# Reading an antibody interface with ribosomal protein uS9

The target is bacterial small ribosomal subunit protein uS9: MTKTGQNQDYTHAVGRRKTAVARVRIINDKSKGLNITVNGKDFKEYFPYFQWQETILAPLKVAGRENITISVRVAGGGQRGQADSVGHGISRALLKTDETLRPNLKKEKLLTRDSRKKERKKPGLKKARKAPQWSKR

The starting antibody Fv, numbered sequentially along each chain, is: VH: QVQLVQSGAEVKKPGASVKVSCKAFGYTFTLYYIHWVRQAPGQGLEWVGWIFMTIAYTNYAQKFQGRVTMTRDTSISTAYMELSRLRSDDTAVYYCARSYNASTGLDIWGQGTMVTVSS VL: DIQMTQSPSSVSASVGDRVTIACRASESVENFLNWYQQRPGKAPQLLIYAASTLQSGVPSRFSGSGSGTDFTLTINSLQPEDFATYYCQQMYKPPATFGGGTKLEIK

In silico complex, binder last:
């Protein structure tokens, strides 16, 4: 835990999607407008497609944040998975700044990355209708 | 009833600016994007840009970068597009249209605003 | 920018005919393709989004198909109100470019 100075500078959270990991920082500054950087680039540069940009912006739509500065370091996975991990991380960081956002973020399924779901997503082990078919060969 | 209502026609001289308004009714304004699309007389549709209503975040077609500004006022559910340094080939009908996300298209359109640029 | 090419640029048809309109993207847009109808003097109206999903309130004689770079709008059993200009639009990558339009005229 690195609270000293960081409480004055930013709020952080981690987002995950498959093997992609996003380390998100909401910066405690008073700048106007939206500033989102990903690995040192503007997020529209890093994620050049509408759907990926929408994934990044969705938590902000739910939270109603007009002025926010966000810095992200993302690694692993493909760019689609990275976009998802960033959206997840932003949702979690926003929740740390305002717990009252939890119902709306949950309703829009923006907090759905859950480690327990990893076990349910493994091919075939827990899904009887899927696991045995192609393994009979 | 869900609708977008735009400001009236404008006649401008080359070099001037125009600001078109687009007022939303019947839905939660801040959950949507507003896109601006123009159509020169007898021509097809040309995307100008979009603005994300929640945070006033914009994306402009490169052709308009530096001449267009999209804004909004959420207290009156109104989006604006301002185009500066007008020239005769900016003569067109300017439409606003909303989208919820990238997957759902432009489902509601304003009636259009004719902007005529002539000396 | 992703270029969207429509063909034909115009077509003459009669009430009751089946018409197809093609739209080709210069690179894959996956299924992020929309179709619009524009009647003379009116704003465009959304017909189909996500390549093949019919917008609420649009008659079932309209259908869309395709993915990637090649898309088709089909109108079965044309009605008098279907004589209009049709545009495709990609919503994959900014700028959200439109095709050049296909004018459908009464024969």
């Amino acid at each position: 835990m690195t609270k000293t100075g960081q409480n004055q500078d930013y709020t952080h959270a981690v987002g995950r999607r498959k093997t992609a990991v996003a380390r998100v920082r909401i910066i405690n500054d008073k700048s106007k407008g939206l500033n989102i950087t990903v690995n040192g680039k503007d997020f529209k540069e890093y994620f050049p497609y509408f759907q990926w940009q929408e994934t990044i912006l969705a938590p902000l739509k739910v939270a109603g944040r007009e002025n926010i500065t966000i810095s992200v370091r993302v690694a692993g996975g493909g760019q689609r998975g990275q976009a998802d991990s960033v959206g997840h991380g932003i949702s979690r960081a926003l929740l740390k700044t305002d717990e009252t956002l939890r119902p709306n973020l949950k309703k829009e399924k923006l907090l759905t990355r859950d480690s327990r779901k990893k076990e349910r997503k493994k091919p075939g082990l827990k899904k009887a209708r899927k696991a045995p078919q192609w393994s009979k060969r | 009833q869900v609708q977008l209502v735009q400001s009236g026609a404008e006649v401008k001289k080359p070099g001037a600016s125009v600001k078109v308004s687009c007022k939303a009714f019947g839905y939660t304004f801040t959950l949507y994007y507003i896109h601006w699309v123009r159509q020169a007389p007898g021509q097809g549709l040309e995307w100008v840009g979009w603005i994300f209503m929640t945070i006033a975040y914009t994306n402009y077609a490169q052709k308009f970068q530096g001449r267009v500004t999209m804004t909004r006022d959420t207290s009156i559910s109104t989006a604006y597009m301002e185009l500066s340094r007008l020239r005769s080939d900016d003569t067109a009908v300017y439409y606003c249209a909303r989208s919820y996300n990238a997957s759902t298209g432009l489902d509601i359109w304003g009636q259009g605003t004719m902007v005529t640029v002539s000396s | 920018d992703i270029q969207m090419t429509q063909s034909p640029s115009s077509v003459s048809a009669s009430v009751g005919d089946r018409v197809t309109i093609a739209c080709r993207a210069s690179e894959s847009v996956e299924n992020f393709l929309n179709w619009y109808q524009q009647r003379p003097g009116k704003a465009p109206q959304l017909l189909i989004y996500a390549a093949s999903t019919l917008q609420s309130g649009v008659p079932s004689r309209f259908s869309g198909s395709g993915s990637g770079t090649d898309f088709t709008l089909t109108i079965n059993s044309l009605q008098p109100e279907d004589f209009a200009t049709y545009y495709c639009q990609q919503m994959y990558k900014p700028p959200a470019t439109f095709g050049g339009g296909t004018k459908l005229e009464i024969k």

Nothing here is measured in a lab: every structure and every effect is a computed prediction.

## 1. VH I55L and VL P94I

VH I55 rests against target L34, L60 and E66, and VL P94 against target F50. Are these swaps likely to hurt the interaction?

Prediction: Yes, they likely hurt it, so the starting design remains the parent, the best design so far. Both new side chains keep the old partners, VH L55 adds target R65, and VH N59 gains a hydrogen bond to target Q53. However, VH W47 loses target F50. Shape may matter more here than hydrophobicity alone.

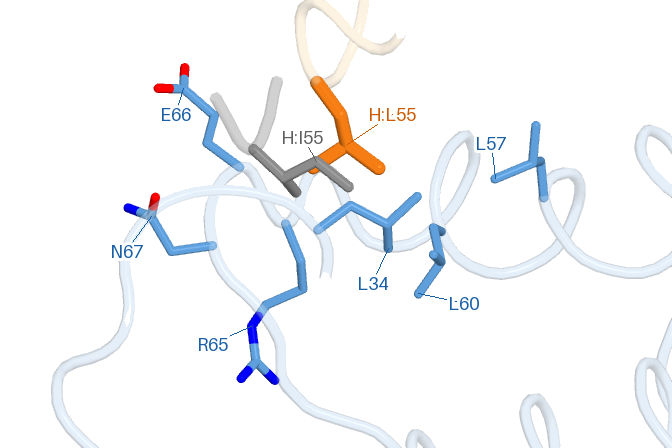
VH I55L near target L34, L60 and E66, with the old side chain gray, the new one orange and target residues blue. These views use one predicted model apiece and draw its polar contacts as dashes; a bond that most other predictions lack is treated as absent in the text.

## 2. VH L31V with VL Y92N and A96V

VH L31 touches target K61, VL Y92 lies against target Y49, and VL A96 meets target F50. Do the swaps leave binding better or worse?

Prediction: Neither; binding looks about equal, and the parent stays. VL V96 and VH W47 lose target F50, but VH Y33 reaches it, perhaps compensating. VL N92 preserves the backbone-to-backbone hydrogen bond with target F50, which needs no particular side chain.

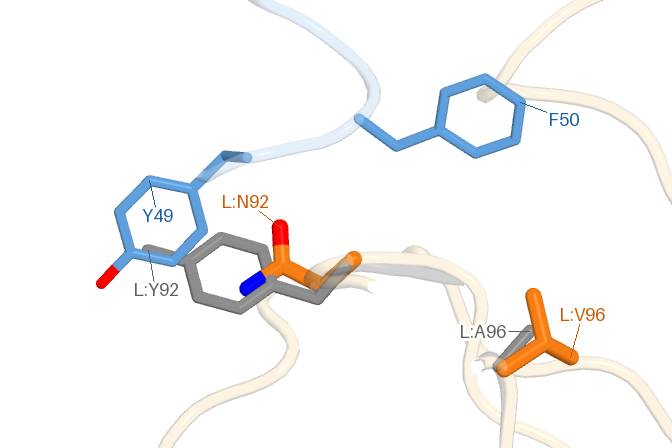
VL Y92N and A96V beside target Y49 and F50.

## 3. VL M91I, Y92W and P94V

These CDR-L3 positions cover target Y49 and F50. Suppose all three change. Would this be a poorer binder?

Prediction: Yes, a far poorer one. No reliable pose emerges, so there are no new contacts to read. A larger ring and two beta-branched side chains may distort the loop's fit.

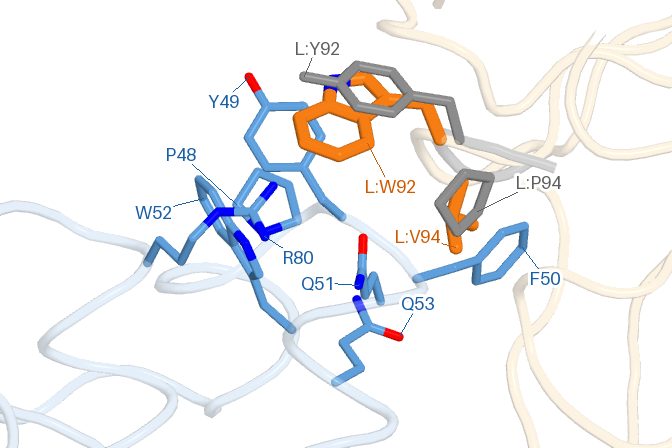
VL Y92W and P94V with target Y49, F50 and Q51.

## 4. VH T30I and F52H

VH T30 only grazes target K61, while VH F52 presses on target L57 and K61. Should this pair enhance or reduce affinity?

Prediction: It is expected to do neither, and the parent stays. VH H52 keeps both partners, suggesting that a more polar ring can serve here. Elsewhere, VH I55 gains target L57 and VH Y33 loses target E54.

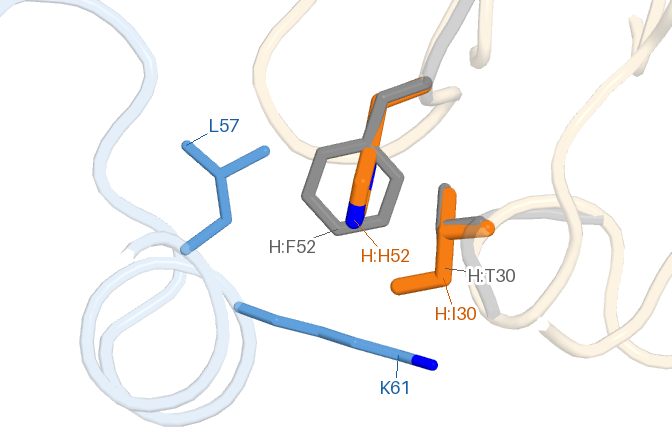
VH F52H and T30I near target L57 and K61.

## 5. VH I55H and Y57D

In CDR-H2, VH I55 meets target L34, L60 and E66, and VH Y57 lies across target L34, F43 and K44. Is making both more polar likely to do harm?

Prediction: Yes, binding likely suffers. VH H55 keeps its neighbours. VH D57 forms a salt bridge with target K44 but gives up F43, and VH F52 and T54 lose packing too. The charge pair probably cannot repay the lost nonpolar contact.

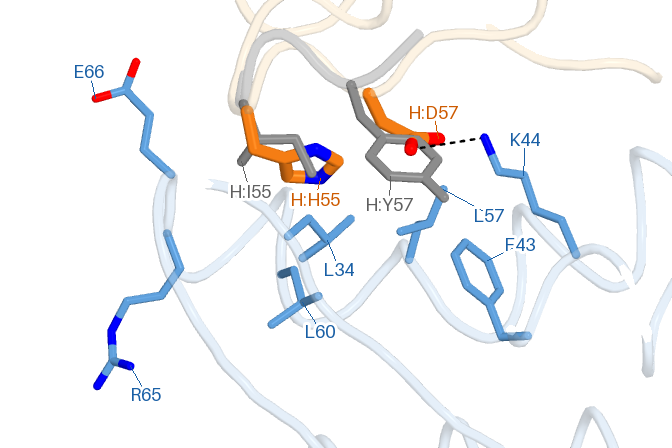
VH I55H and Y57D among target L34, F43, K44 and L60.

## 6. VH Y33P, Y57N and A102V

VH Y33 touches target E54, VH Y57 covers target L34, F43 and K44, and VH A102 meets target F50. Does this variant bind better or worse than the parent?

Prediction: Worse. In a shifted pose, VH V102 adds target Q51, but VH P33 has no steady partner. VH N57 hydrogen-bonds to target K44 while leaving L34 and F43. Losing two aromatic rings is a plausible cause.

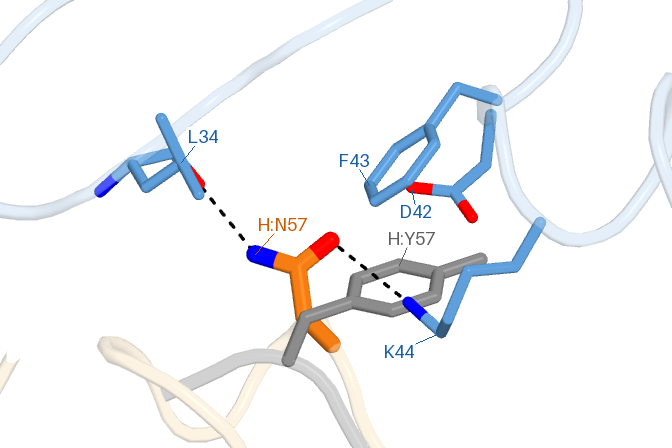
VH Y57N beside target L34, F43 and K44.

## 7. VL P94W and A96I

VL P94 and A96 are both small, and both touch target F50. With bulkier replacements, would the antibody become a poorer binder?

Prediction: Yes, a poorer one. VL I96 holds target F50 and VH Y33 gains it, but VH W47 and VL W94 lose it, the latter merely brushing target P48 and Q53. The added bulk probably disrupts the pocket around that ring.

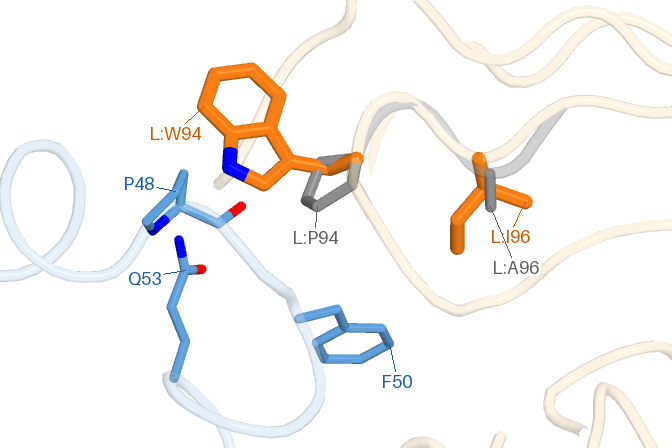
VL P94W and A96I around target P48, F50 and Q53.

## 8. VH N59D and Y100H with VL P94W

VH N59 skims target K44 and Q53, VH Y100 skims target K61, and VL P94 sits against target F50. Is this set expected to raise or lower affinity?

Prediction: It is expected to lower it. VH H100 makes a backbone hydrogen bond with target K61, and VL W94 touches target F50 and bonds to Q53. Yet VH W47 and W50 both lose target F50, which may outweigh the new bonds.

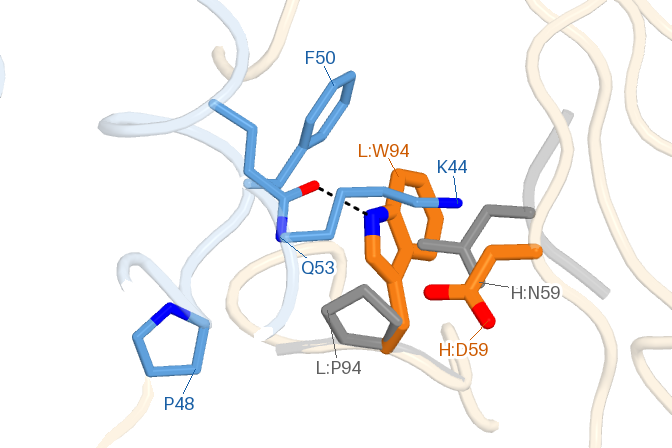
VL P94W and VH N59D near target K44, F50 and Q53.

## 9. VH T54W, Y57K and N59E

VH T54 contacts target K61 and G64, VH Y57 covers target L34, F43 and K44, and VH N59 lies at the interface's edge. Are these swaps likely to weaken binding?

Prediction: Yes, severely. The complex cannot be placed with confidence, so any reason is a guess. The tryptophan may crowd the site, and the lysine would bring positive charge near target K44.

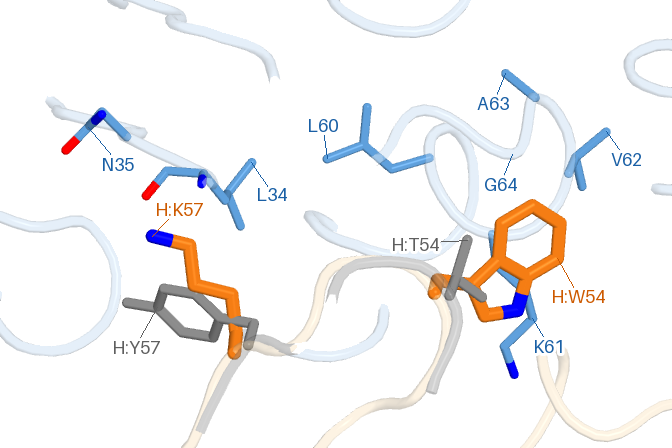
VH T54W and Y57K overlaid on the parent's pose, with target L34, K61 and G64.

## 10. VH F52W and Y57R

VH F52 leans on target L57 and K61, and VH Y57 on the target patch around F43 and K44. Is binding better or worse with these swaps?

Prediction: Far worse, with no trustworthy pose. Arginine may be repelled by target K44, though the larger ring at VH 52 could also be responsible.

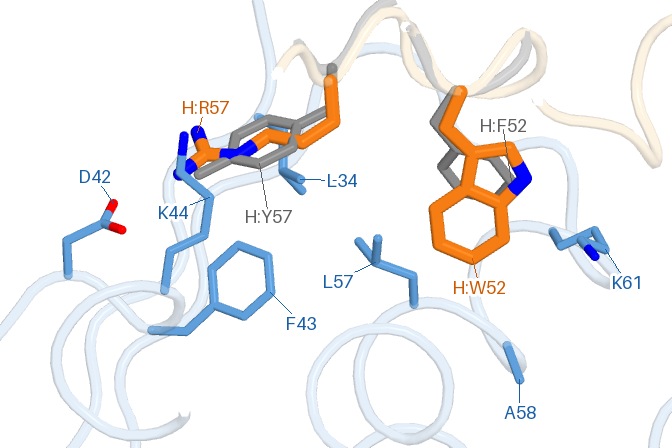
VH Y57R and F52W overlaid on the parent's pose, with target F43, K44, L57 and K61.

## 11. VH Y33H and F52Y

VH Y33 rests on target E54, and VH F52 on target L57 and K61. Suppose each takes a different ring. Would the binder be poorer?

Prediction: No, better, and this variant becomes the parent. The pose shifts, leaving VH H33 just brushing target K61 and VH Y52 against target L57. VH I55 also reaches target L57, and VH Y57 hydrogen-bonds to target Q53. The gain may come from reseating CDR-H2, though neither swap can be credited alone.

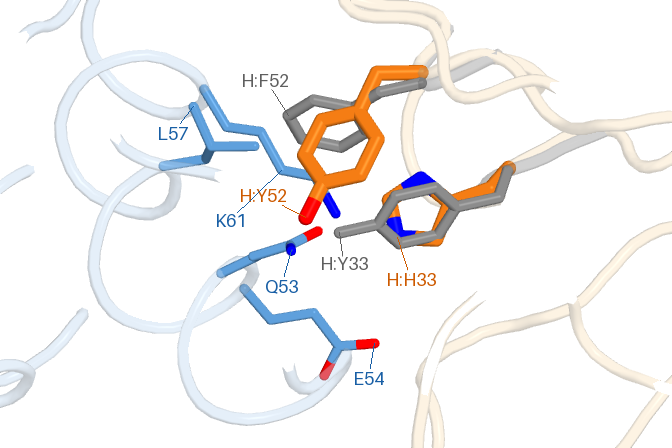
VH F52Y and Y33H near target Q53, E54, L57 and K61.

## 12. VH T54A and N101S

In this parent, VH T54 only grazes target K61, G64 and E66, and VH N101 grazes target E54. Should trimming both enhance or reduce affinity?

Prediction: It is expected to enhance it, and both swaps carry forward. VH A54 settles against target K61 as the pose moves, while VH S101 stays marginal. Smaller side chains may allow a closer approach.

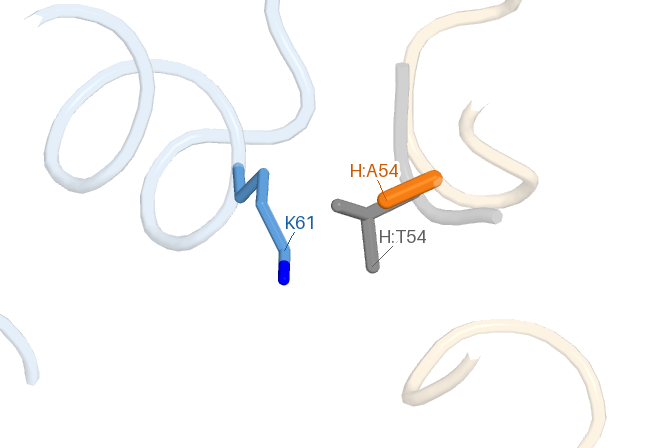
VH T54A beside target K61.

## 13. VH Y52F, A54T and S101N

VH Y52 now touches target L57 and K61, VH A54 touches target K61, and VH S101 skims target E54. Is restoring their starting residues likely to hurt?

Prediction: Yes, it likely hurts, so the parent stays. VH F52 keeps only target L57, and VH T54 scarcely reaches target K61. Looser packing on that lysine is a possible reason.

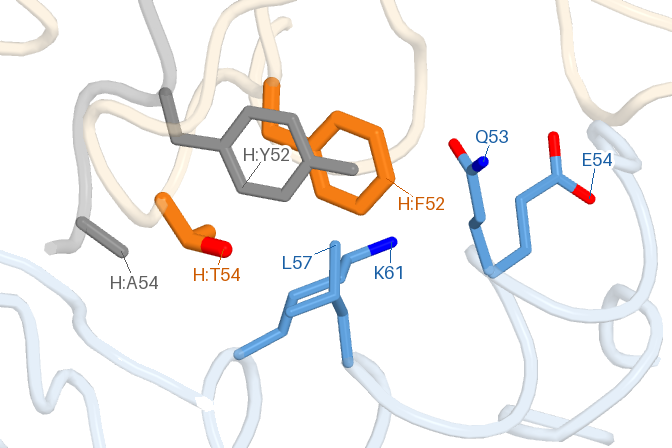
VH Y52F and A54T near target L57 and K61.

## 14. VH T58Q and R98Q with VL A96V

VH T58 brushes target K44, VH R98 has no steady target partner, and VL A96 meets target F50. Does the variant bind better or worse?

Prediction: Worse. Neither glutamine holds the target, while VL V96 keeps target F50. The shifted pose adds hydrogen bonds to target K44 and K61, but separates VH W47 from target F50 and VH I55 from target L57. The contacts do not reveal which swap is responsible.

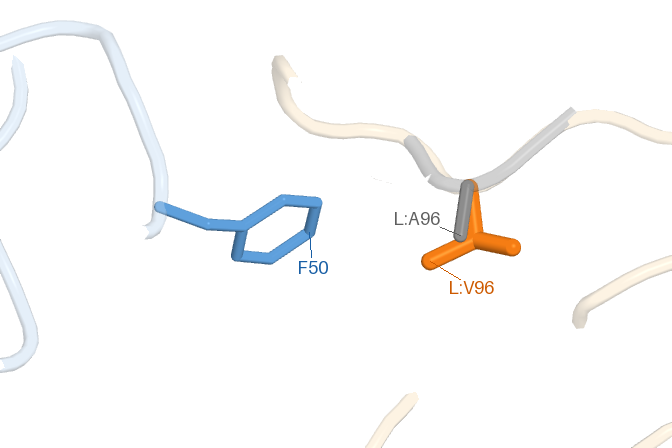
VL A96V beside target F50.

## 15. VH L31S and H33Y with VL Y92H

VH L31 now has no steady target contact, VH H33 leans on target K61, and VL Y92 engages target Y49 and the F50 backbone. Would these swaps make a poorer binder?

Prediction: No, a better one, and it becomes the parent. The restored VH Y33 hydrogen-bonds to target E54 and K61. VL H92 keeps the old contacts and bonds to target Q51, which also gains a backbone hydrogen bond with VL M91. These polar gains plausibly outweigh some lost CDR-H2 packing on target L57 and K61.

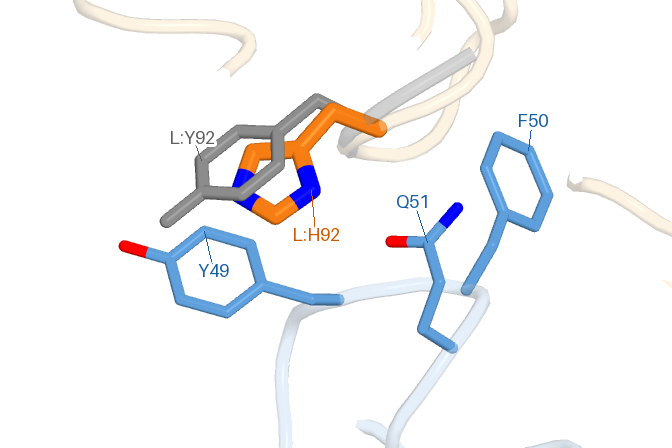
VL Y92H with target Y49, F50 and Q51.

## 16. VH S103Q with VL M91I and K93M

VH S103 grazes target Q51, VL M91 engages target F50 and Q51, and VL K93 lies along target Y49. Is this set expected to raise or lower affinity?

Prediction: It is expected to lower it sharply. VH Q103 stays marginal, VL I91 keeps target F50, and VL M93 adds target P48. However, the hydrogen bonds from VL 91 and 92 to target Q51 vanish, as does that from VH Y57 to target Q53. Branching at VL 91 may misalign the loop, which would also fit variant 3.

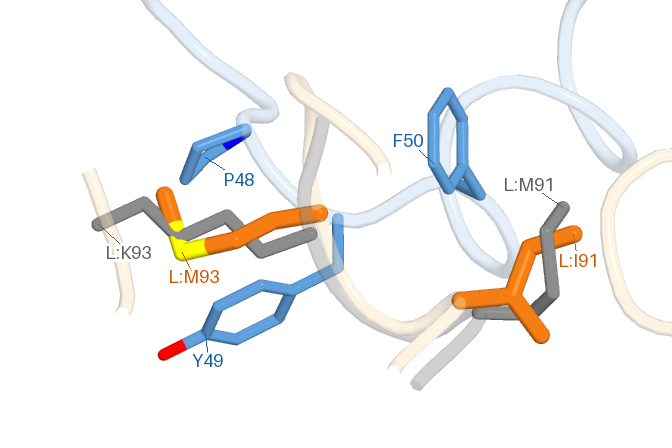
VL K93M and M91I near target P48, Y49 and F50.

## What does this target want from a binder?

Variant 15 is the best overall, with a confidently modelled interface and far better predicted binding than the start. It carries VH L31S, F52Y, T54A and N101S, plus VL Y92H.

Its sequence is: VH: QVQLVQSGAEVKKPGASVKVSCKAFGYTFTSYYIHWVRQAPGQGLEWVGWIYMAIAYTNYAQKFQGRVTMTRDTSISTAYMELSRLRSDDTAVYYCARSYSASTGLDIWGQGTMVTVSS VL: DIQMTQSPSSVSASVGDRVTIACRASESVENFLNWYQQRPGKAPQLLIYAASTLQSGVPSRFSGSGSGTDFTLTINSLQPEDFATYYCQQMHKPPATFGGGTKLEIK

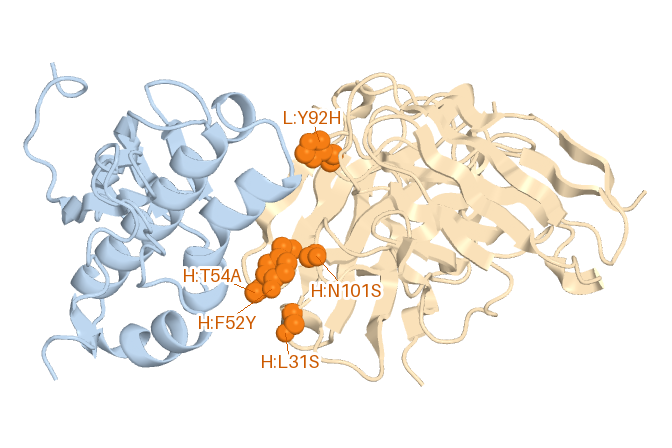
The final complex, with the target pale blue, the binder pale orange and side chains that differ from the start as orange spheres.

The predictions favor a close-fitting nonpolar pocket for target F50, built from VH W47, W50 and A102 with VL M91, P94 and A96. On the target patch of L34, F43, L57 and L60, they favor aliphatic VH I55 and aromatic VH Y57. Near target K61, they favor a ring at VH 52 alongside a small residue at VH 54.

Around these patches, the favored side chains supply polar partners: VH Y33 for target E54 and K61, VH Y57 for target Q53, VL H92 for target Q51, and VH R72 for a salt bridge with target E66.

Because the swaps come in groups, the warnings are inferences. The predictions disfavor every variant with a charged or small polar residue at VH 57, isoleucine at VL 91, or a replacement for VL P94. They also suggest avoiding a new hydrogen bond or salt bridge that costs packing on target F43 or F50.